# A helical minibinder against NAD(P)H-dependent oxidoreductase subunit E

The starting design is a 64-residue minibinder that lays two helices across a largely helical face of its target, an archaeal NAD(P)H-dependent oxidoreductase subunit E.

Target sequence: MSLPEEENRFLDTVLEKASRLDSPILFILHQLQERYGMIKPEHADHVSARLGIPLVRLHAAAEFYEHFTLERRGRYIIRLCRGIVCHGKGSLPILEALKERLGIEDGETTEDGMVTLETASCIGQCDGAPAMMINDVVYRDLTVEGAIAIIDDILKEGGA

Starting design: SPGSLSPLERAAYQMMAEDMKRIIRSLERMIQETDDDDDREDLEEIQEEFKEEREDTLRFIKNN

Here is the predicted structure of the unmutated complex.
Amino acid sequence: MSLPEEENRFLDTVLEKASRLDSPILFILHQLQERYGMIKPEHADHVSARLGIPLVRLHAAAEFYEHFTLERRGRYIIRLCRGIVCHGKGSLPILEALKERLGIEDGETTEDGMVTLETASCIGQCDGAPAMMINDVVYRDLTVEGAIAIIDDILKEGGA
Amino acid sequence: SPGSLSPLERAAYQMMAEDMKRIIRSLERMIQETDDDDDREDLEEIQEEFKEEREDTLRFIKNN
Repeated sequence: MSLPEEENRFLDTVLEKASRLDSPILFILHQLQERYGMIKPEHADHVSARLGIPLVRLHAAAEFYEHFTLERRGRYIIRLCRGIVCHGKGSLPILEALKERLGIEDGETTEDGMVTLETASCIGQCDGAPAMMINDVVYRDLTVEGAIAIIDDILKEGGA
Repeated sequence: SPGSLSPLERAAYQMMAEDMKRIIRSLERMIQETDDDDDREDLEEIQEEFKEEREDTLRFIKNN
């Protein structure tokens, strides 16, 4: 079964870069997790076929990597857009406010393990900038105060 | 969550952090070698992702 053209192009790029690395499997899994949020079975099949890696070995590595990712990431994953459009519309003050409110830096998880703060160069919401996602929920046209109110609601639900 | 790592889990996470370090080093070389600004920017973003992931991994190991 063939993959969509966009996915094939991404995999070609990832595999080309991986061929020049000392740890290609970890790199590939990381890139797939970052791009698609999971290691899809059809992507694993593609990688196995292209690199000649036994599928069982790739699945074992993927399961370990996904378990590790879940162990480290919070229940609520905030992804704030940091692309050029979002930056021009004031995403930095929002990022700084989130860091201060949560007590963590970009890429970190709160001490109670509940919230992970991340930034991304594009989350596909440029027409609603400044925007962020929390898990699968999109929040658009953010102000500093609006972003903090959203976070406070999440922390209240996690504490209840 | 019990909040502490078994010796086997700790070793596995330490090995993963070492793999990330090797990836970061290889990416640095690739960044220095490329002539394409878009490719360099892409590689730099990926390298930063691995630096952050490695820092998170080391902090996780230290705290558990």

From its first helix, the binder rests Ala12, Tyr13, Met16 and Ile23 on a hydrophobic patch formed by the target's Leu26, Phe27, Phe64, Tyr65 and Phe68. Its second helix adds Ile46, Phe50 and Thr57, while its Asp42 and Asp56 form salt bridges with the target's Lys17 and Arg72.

Every structure here, and every gain, loss or tie, is a computational estimate rather than a measurement. Each trial mutates the incumbent, the best design so far, and is compared with it.

## The patch around the target's Phe27 and Phe68

Trial 1 introduces F50Y and E53I, under which predicted binding is worse. The binder's Phe50 lies against the target's Phe27 and His30, while its Glu53 only grazes the surface nearby. The variant cannot be placed reliably. Tyrosine's hydroxyl may be awkward to bury, though either mutation could be responsible.

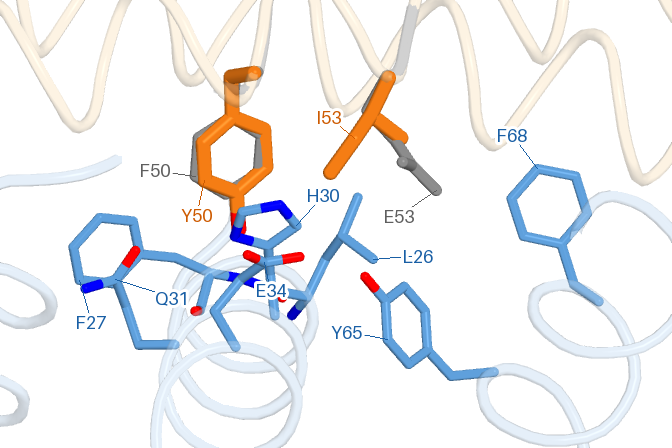
F50Y and E53I overlaid on the earlier pose near the target's Phe27 and His30, with old side chains gray, new ones orange and target residues blue. The close-ups each come from a single predicted structure, whose polar contacts are dashed; a bond that most other predictions lack is treated as absent in the text.

In trial 2, the computed effect of I23T and R59D on binding is negative. The binder's Ile23 nestles against the target's Ser23, Leu26 and Phe27, whereas its Arg59 hardly reaches the target. No dependable pose emerges, but smaller, polar threonine plausibly covers that greasy surface less well.

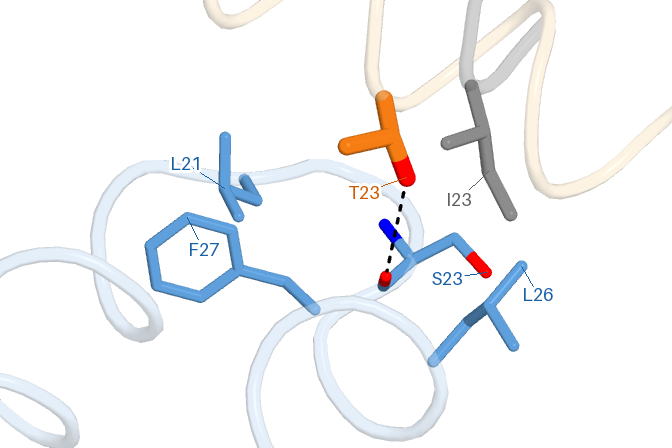
I23T beside the target's Ser23, Leu26 and Phe27.

Here is how trial 3, F50I with E52Q, comes out: it is predicted to bind worse. The binder's Glu52 has no stable partner, so suspicion falls on losing the ring that meets the target's Phe27 and His30. With the variant's placement uncertain, that remains an inference.

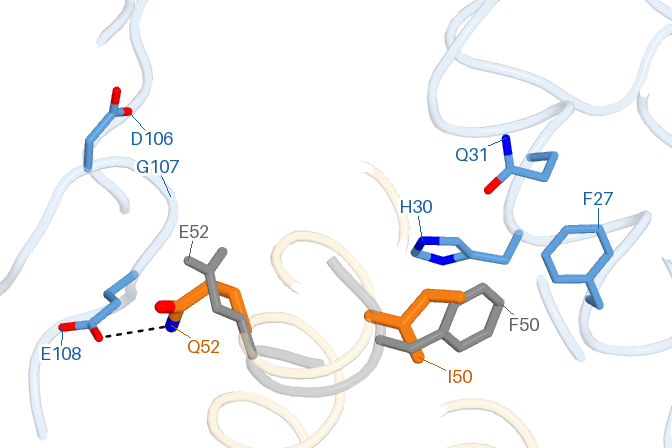
F50I and E52Q with the target's Phe27, His30 and Asp106.

Trial 4 sets I46E and R59E against the incumbent: weaker, by prediction. The binder's Ile46 sits among the target's Lys17, Phe27 and Gln31. The new contacts are unresolved, but a carboxylate pressed against phenylalanine would shed water at a cost the nearby lysine might not repay.

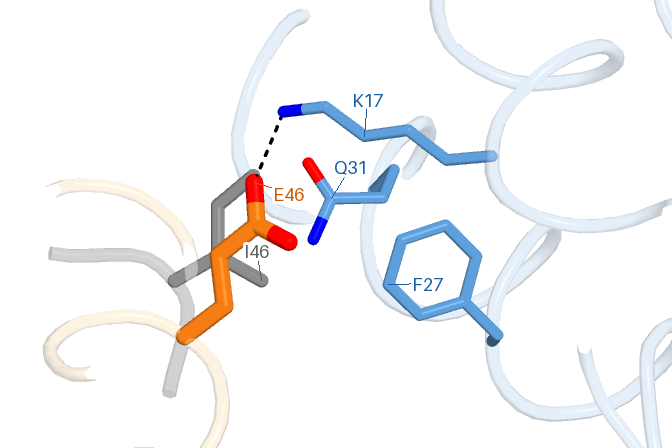
I46E among the target's Lys17, Phe27 and Gln31.

Applying R10S and T57F in trial 5 yields a looser predicted binder. The binder's Arg10 makes no lasting contact, while its Thr57 leans on the target's Phe68. A second ring might seem a natural partner, yet no convincing arrangement appears, perhaps for lack of room.

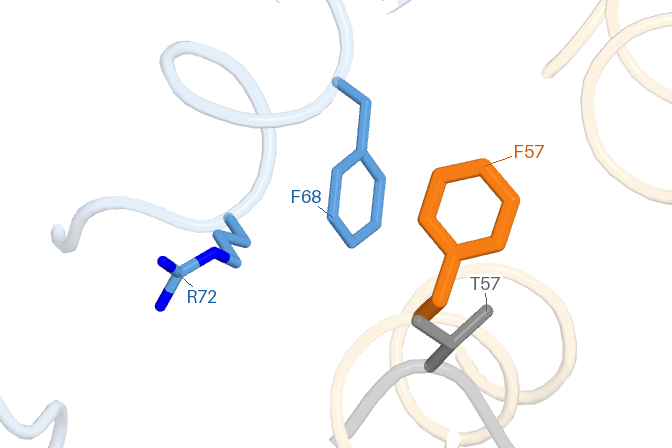
T57F near the target's Phe68 and Arg72.

## The flanks, from the target's Lys17 to Arg72

Trial 6 combines S26Q, E53S and D56S, and modeling suggests the binder gains affinity. Like the serine before it, the binder's Gln26 touches the target's Leu21, but it also reaches Asp22 and hydrogen-bonds there, including to the backbone. The binder's Ser53 just brushes the target's His30, and its Ser56 swaps the Arg72 salt bridge for a hydrogen bond. Its Met16 loses touch with the target's Tyr65.

Glutamine's reach is an attractive explanation, although no mutation is tested alone. All three carry forward.

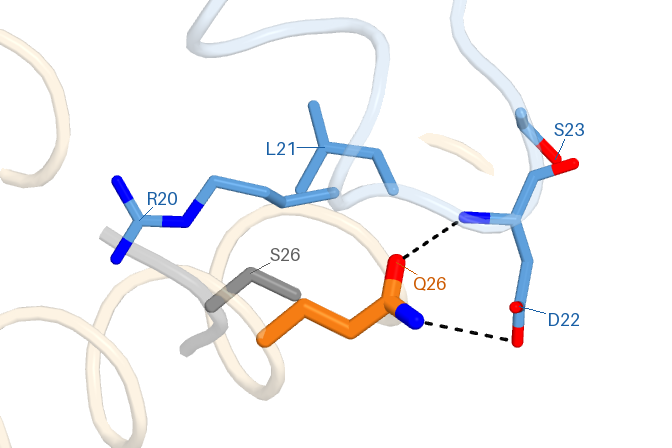
S26Q beside the target's Leu21 and Asp22.

Under trial 7's M30E and F60M, predicted binding is far worse. The binder's Met30 lies along the target's Lys17 and Arg20, and its Phe60 against Glu71 and Arg72. Such charged residues have hydrocarbon stems that offer useful packing. The variant finds no clear pose, possibly because that packing suffers.

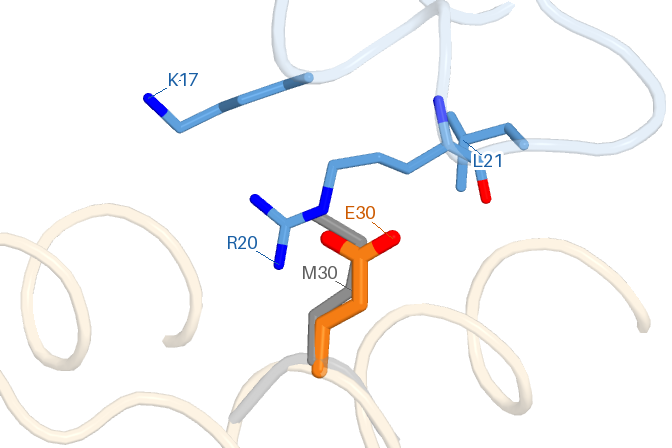
M30E overlaid on the earlier pose by the target's Lys17, Arg20 and Leu21.

The computed outcome of trial 8, with L27N, F50L and T57E, is strongly negative. The binder's Leu27 skims the target's Phe27, its Phe50 packs there, and its Thr57 meets Phe68. No trustworthy pose results. Removing a ring while adding polar groups beside this patch offers several possible causes.

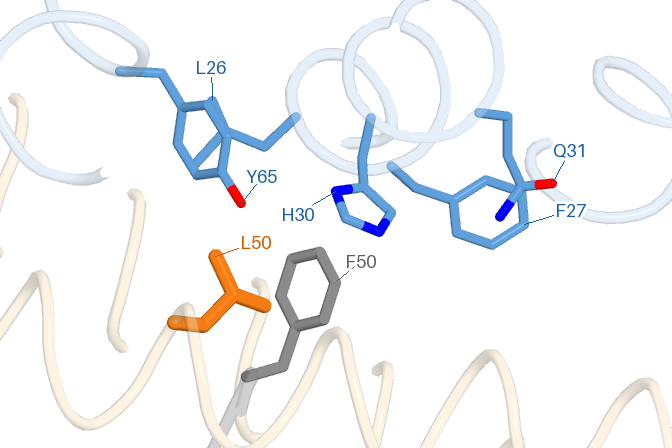
F50L with the target's Leu26, Phe27 and His30.

As for trial 9's variant, M30K with L43V, it is expected to bind far worse. The binder's Met30 and Leu43 both contact the target's Lys17. Lysine would bring positive charge to a positive site and valine would shorten the reach, though the structure is too uncertain to confirm either problem.

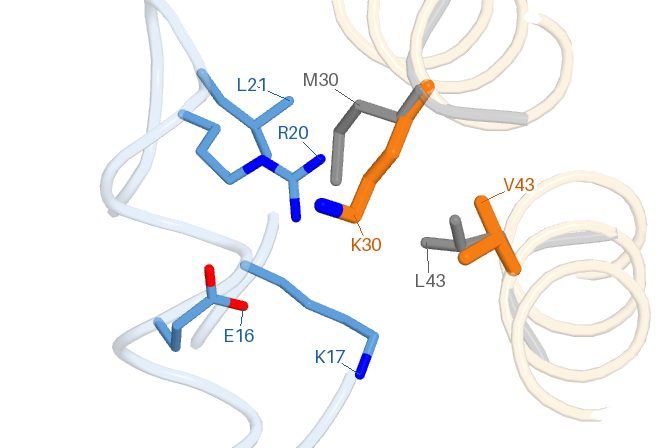
M30K and L43V overlaid on the earlier pose near the target's Lys17 and Arg20.

Trial 10 compares I46H and F60W with the incumbent: much weaker in the prediction. Histidine, like glutamate earlier, puts polarity where the binder's Ile46 covers the target's Phe27. Tryptophan enlarges the ring beside the target's Glu71 and Arg72. Either could spoil the fit, and the pose is undetermined.

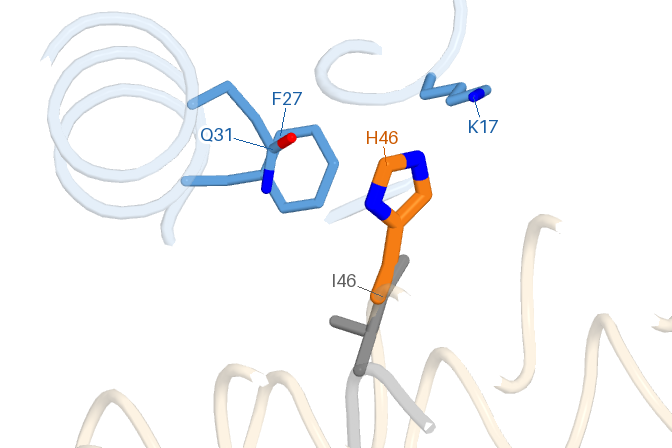
I46H next to the target's Lys17, Phe27 and Gln31.

## Around the target's Arg20, Gln31 and Phe68

In trial 11, D39E and E49Q yield a tighter predicted binder. The binder's Asp39 only grazes the target's Lys17, whereas the longer Glu39 forms a salt bridge with Arg20. The binder's Glu49 sits near the like-charged target Glu34, and neutral Gln49 removes that pairing and hydrogen-bonds to the target's Gln31.

Elsewhere, the binder's Met16 regains the target's Tyr65, and its Met30 leaves Lys17. Both mutations make chemical sense, so they share the credit and join the incumbent.

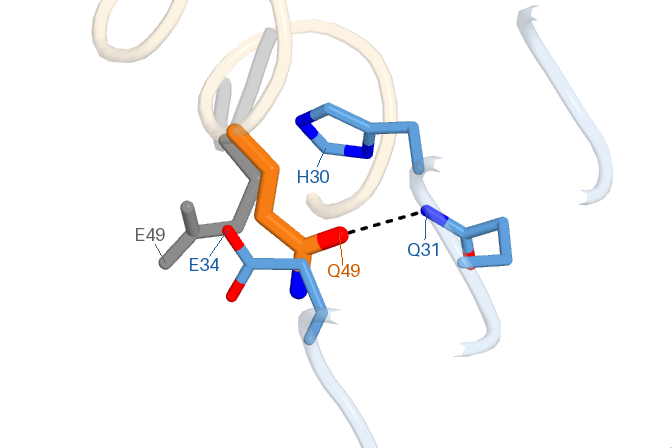
E49Q with the target's His30, Gln31 and Glu34.

With M16I, M30L and Q49E in trial 12, modeling suggests a large loss of affinity. The pose shifts. The binder's Met16 spans the target's Leu26, Phe64, Tyr65 and Phe68, but shorter, branched Ile16 keeps only Phe64. The binder's Leu30 still meets the target's Arg20, while the restored Glu49 loses the hydrogen bond to Gln31. Both contact losses probably contribute.

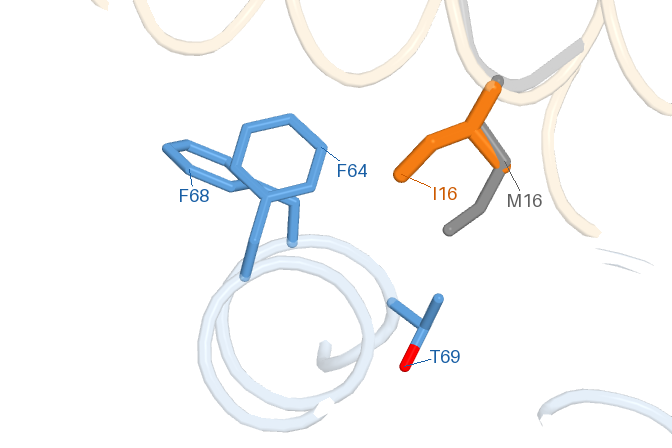
M16I near the target's Phe64 and Phe68, with the old binder overlaid on the new pose.

Under E39V and T57V, trial 13's predicted binding is far worse. Valine cannot maintain the binder's salt bridge from Glu39 to the target's Arg20. At binder position 57, beside the target's Phe68, it keeps threonine's shape but lacks the hydroxyl. Without a credible pose, these effects cannot be separated.

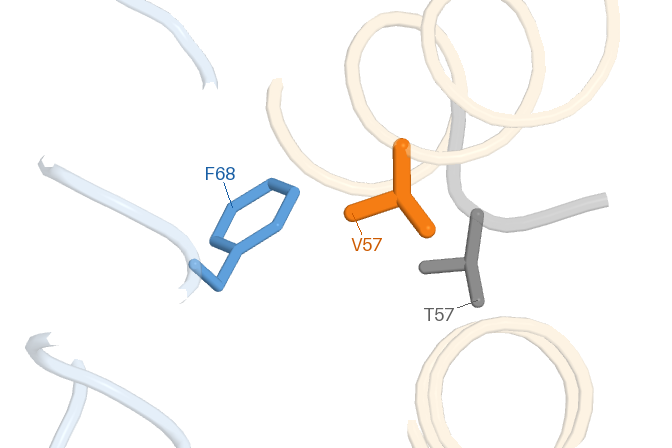
T57V beside the target's Phe68.

## The outer surface and the contacts beside it

For trial 14, R25E with E55R, the computed outcome is positive for binding. Neither binder position contacts the target consistently, before or after, so contacts do not explain the gain. Charge interactions within the binder are one possibility. Both mutations are kept.

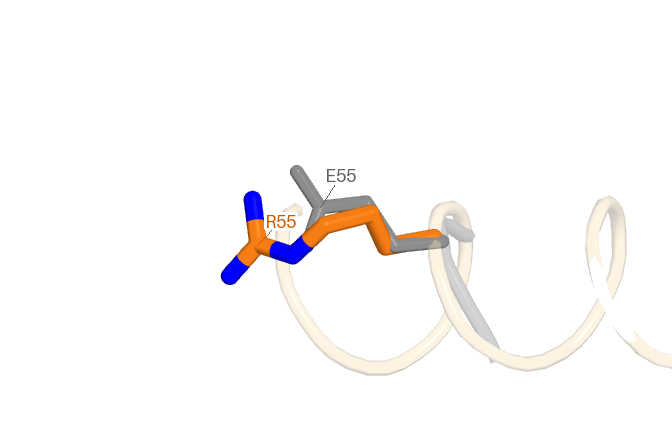
E55R, with the old binder overlaid on the new pose and no target residue close enough to draw.

Trial 15's variant carries E9Q, E52R and K62R, and it is predicted to bind about the same. None of the original residues engages the target steadily. The binder's Arg52 now forms a salt bridge with the target's Asp106 but also approaches Arg82, so attraction and repulsion may offset. Its Gln9 brushes the target's Glu71, its Tyr13 gains a hydrogen bond there, and its Arg62 stays free. The incumbent stands.

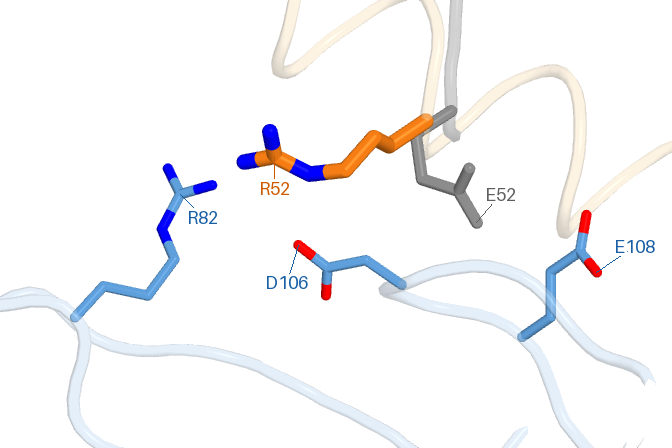
E52R with the target's Arg82, Asp106 and Glu108.

Trial 16 sets E52R and K62R alone against the incumbent: equivalent, by prediction. The binder's Arg52 now hydrogen-bonds to the backbone of the target's Asp106, its Arg55 pairs with Glu108, and its Arg62 remains unengaged. Omitting E9Q thus matters little, and these exposed contacts, which vary between the two trials, seem to add little. Neither mutation is retained.

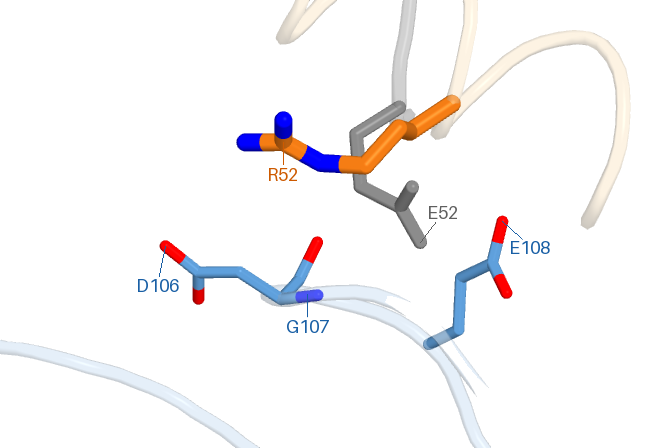
E52R by the target's Asp106, Gly107 and Glu108.

Applied in trial 17, I23L, M30H and S56N yield a far looser predicted binder. In the incumbent, Ile23 fits against the target's Ser23, Leu26 and Phe27, Met30 against Arg20, and Ser56 against Arg72. The variant has no reliable placement. Even leucine's different branching might matter, but all three sites change together.

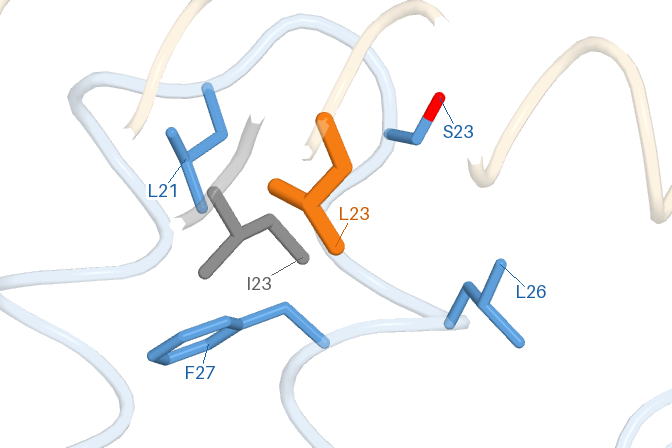
I23L against the target's Ser23, Leu26 and Phe27.

## What the target wants from a binder

The best design comes from trial 14 and carries R25E, S26Q, D39E, E49Q, E53S, E55R and D56S. It has a confidently modeled interface and is predicted to bind far better than the start.

Final design: SPGSLSPLERAAYQMMAEDMKRIIEQLERMIQETDDDDEREDLEEIQEQFKESRRSTLRFIKNN

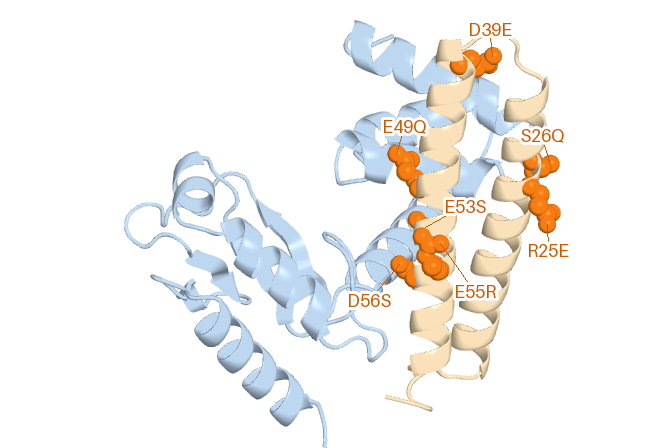
The final complex, with the target pale blue, the binder pale orange and side chains that differ from the start as orange spheres.

The predictions favor keeping the binder's packing residues: long, flexible Met16 across the target's aromatic patch, Ile23, Ile46 and aromatic Phe50 around its Phe27, and compact Thr57 on its Phe68. They also favor the binder's Met30, Leu43 and Phe60 against the target's Arg20, Lys17 and Arg72, respectively. Every variant altering these positions fares worse, although always with other mutations present.

At the rim, they favor polar groups with suitable reach. The binder's Gln26 and Gln49 hydrogen-bond to the target's Asp22 and Gln31, its Glu39 and Asp42 pair with Arg20 and Lys17, and its small Ser53 and Ser56 meet His30 and Arg72. Its Glu25 and Arg55 are favored together, for unclear reasons.

The predictions argue against adding polarity or reshaping side chains in the packed center, and against an acid facing the target's Glu34. Extra contacts around the target's Asp106 bring no evident predicted benefit.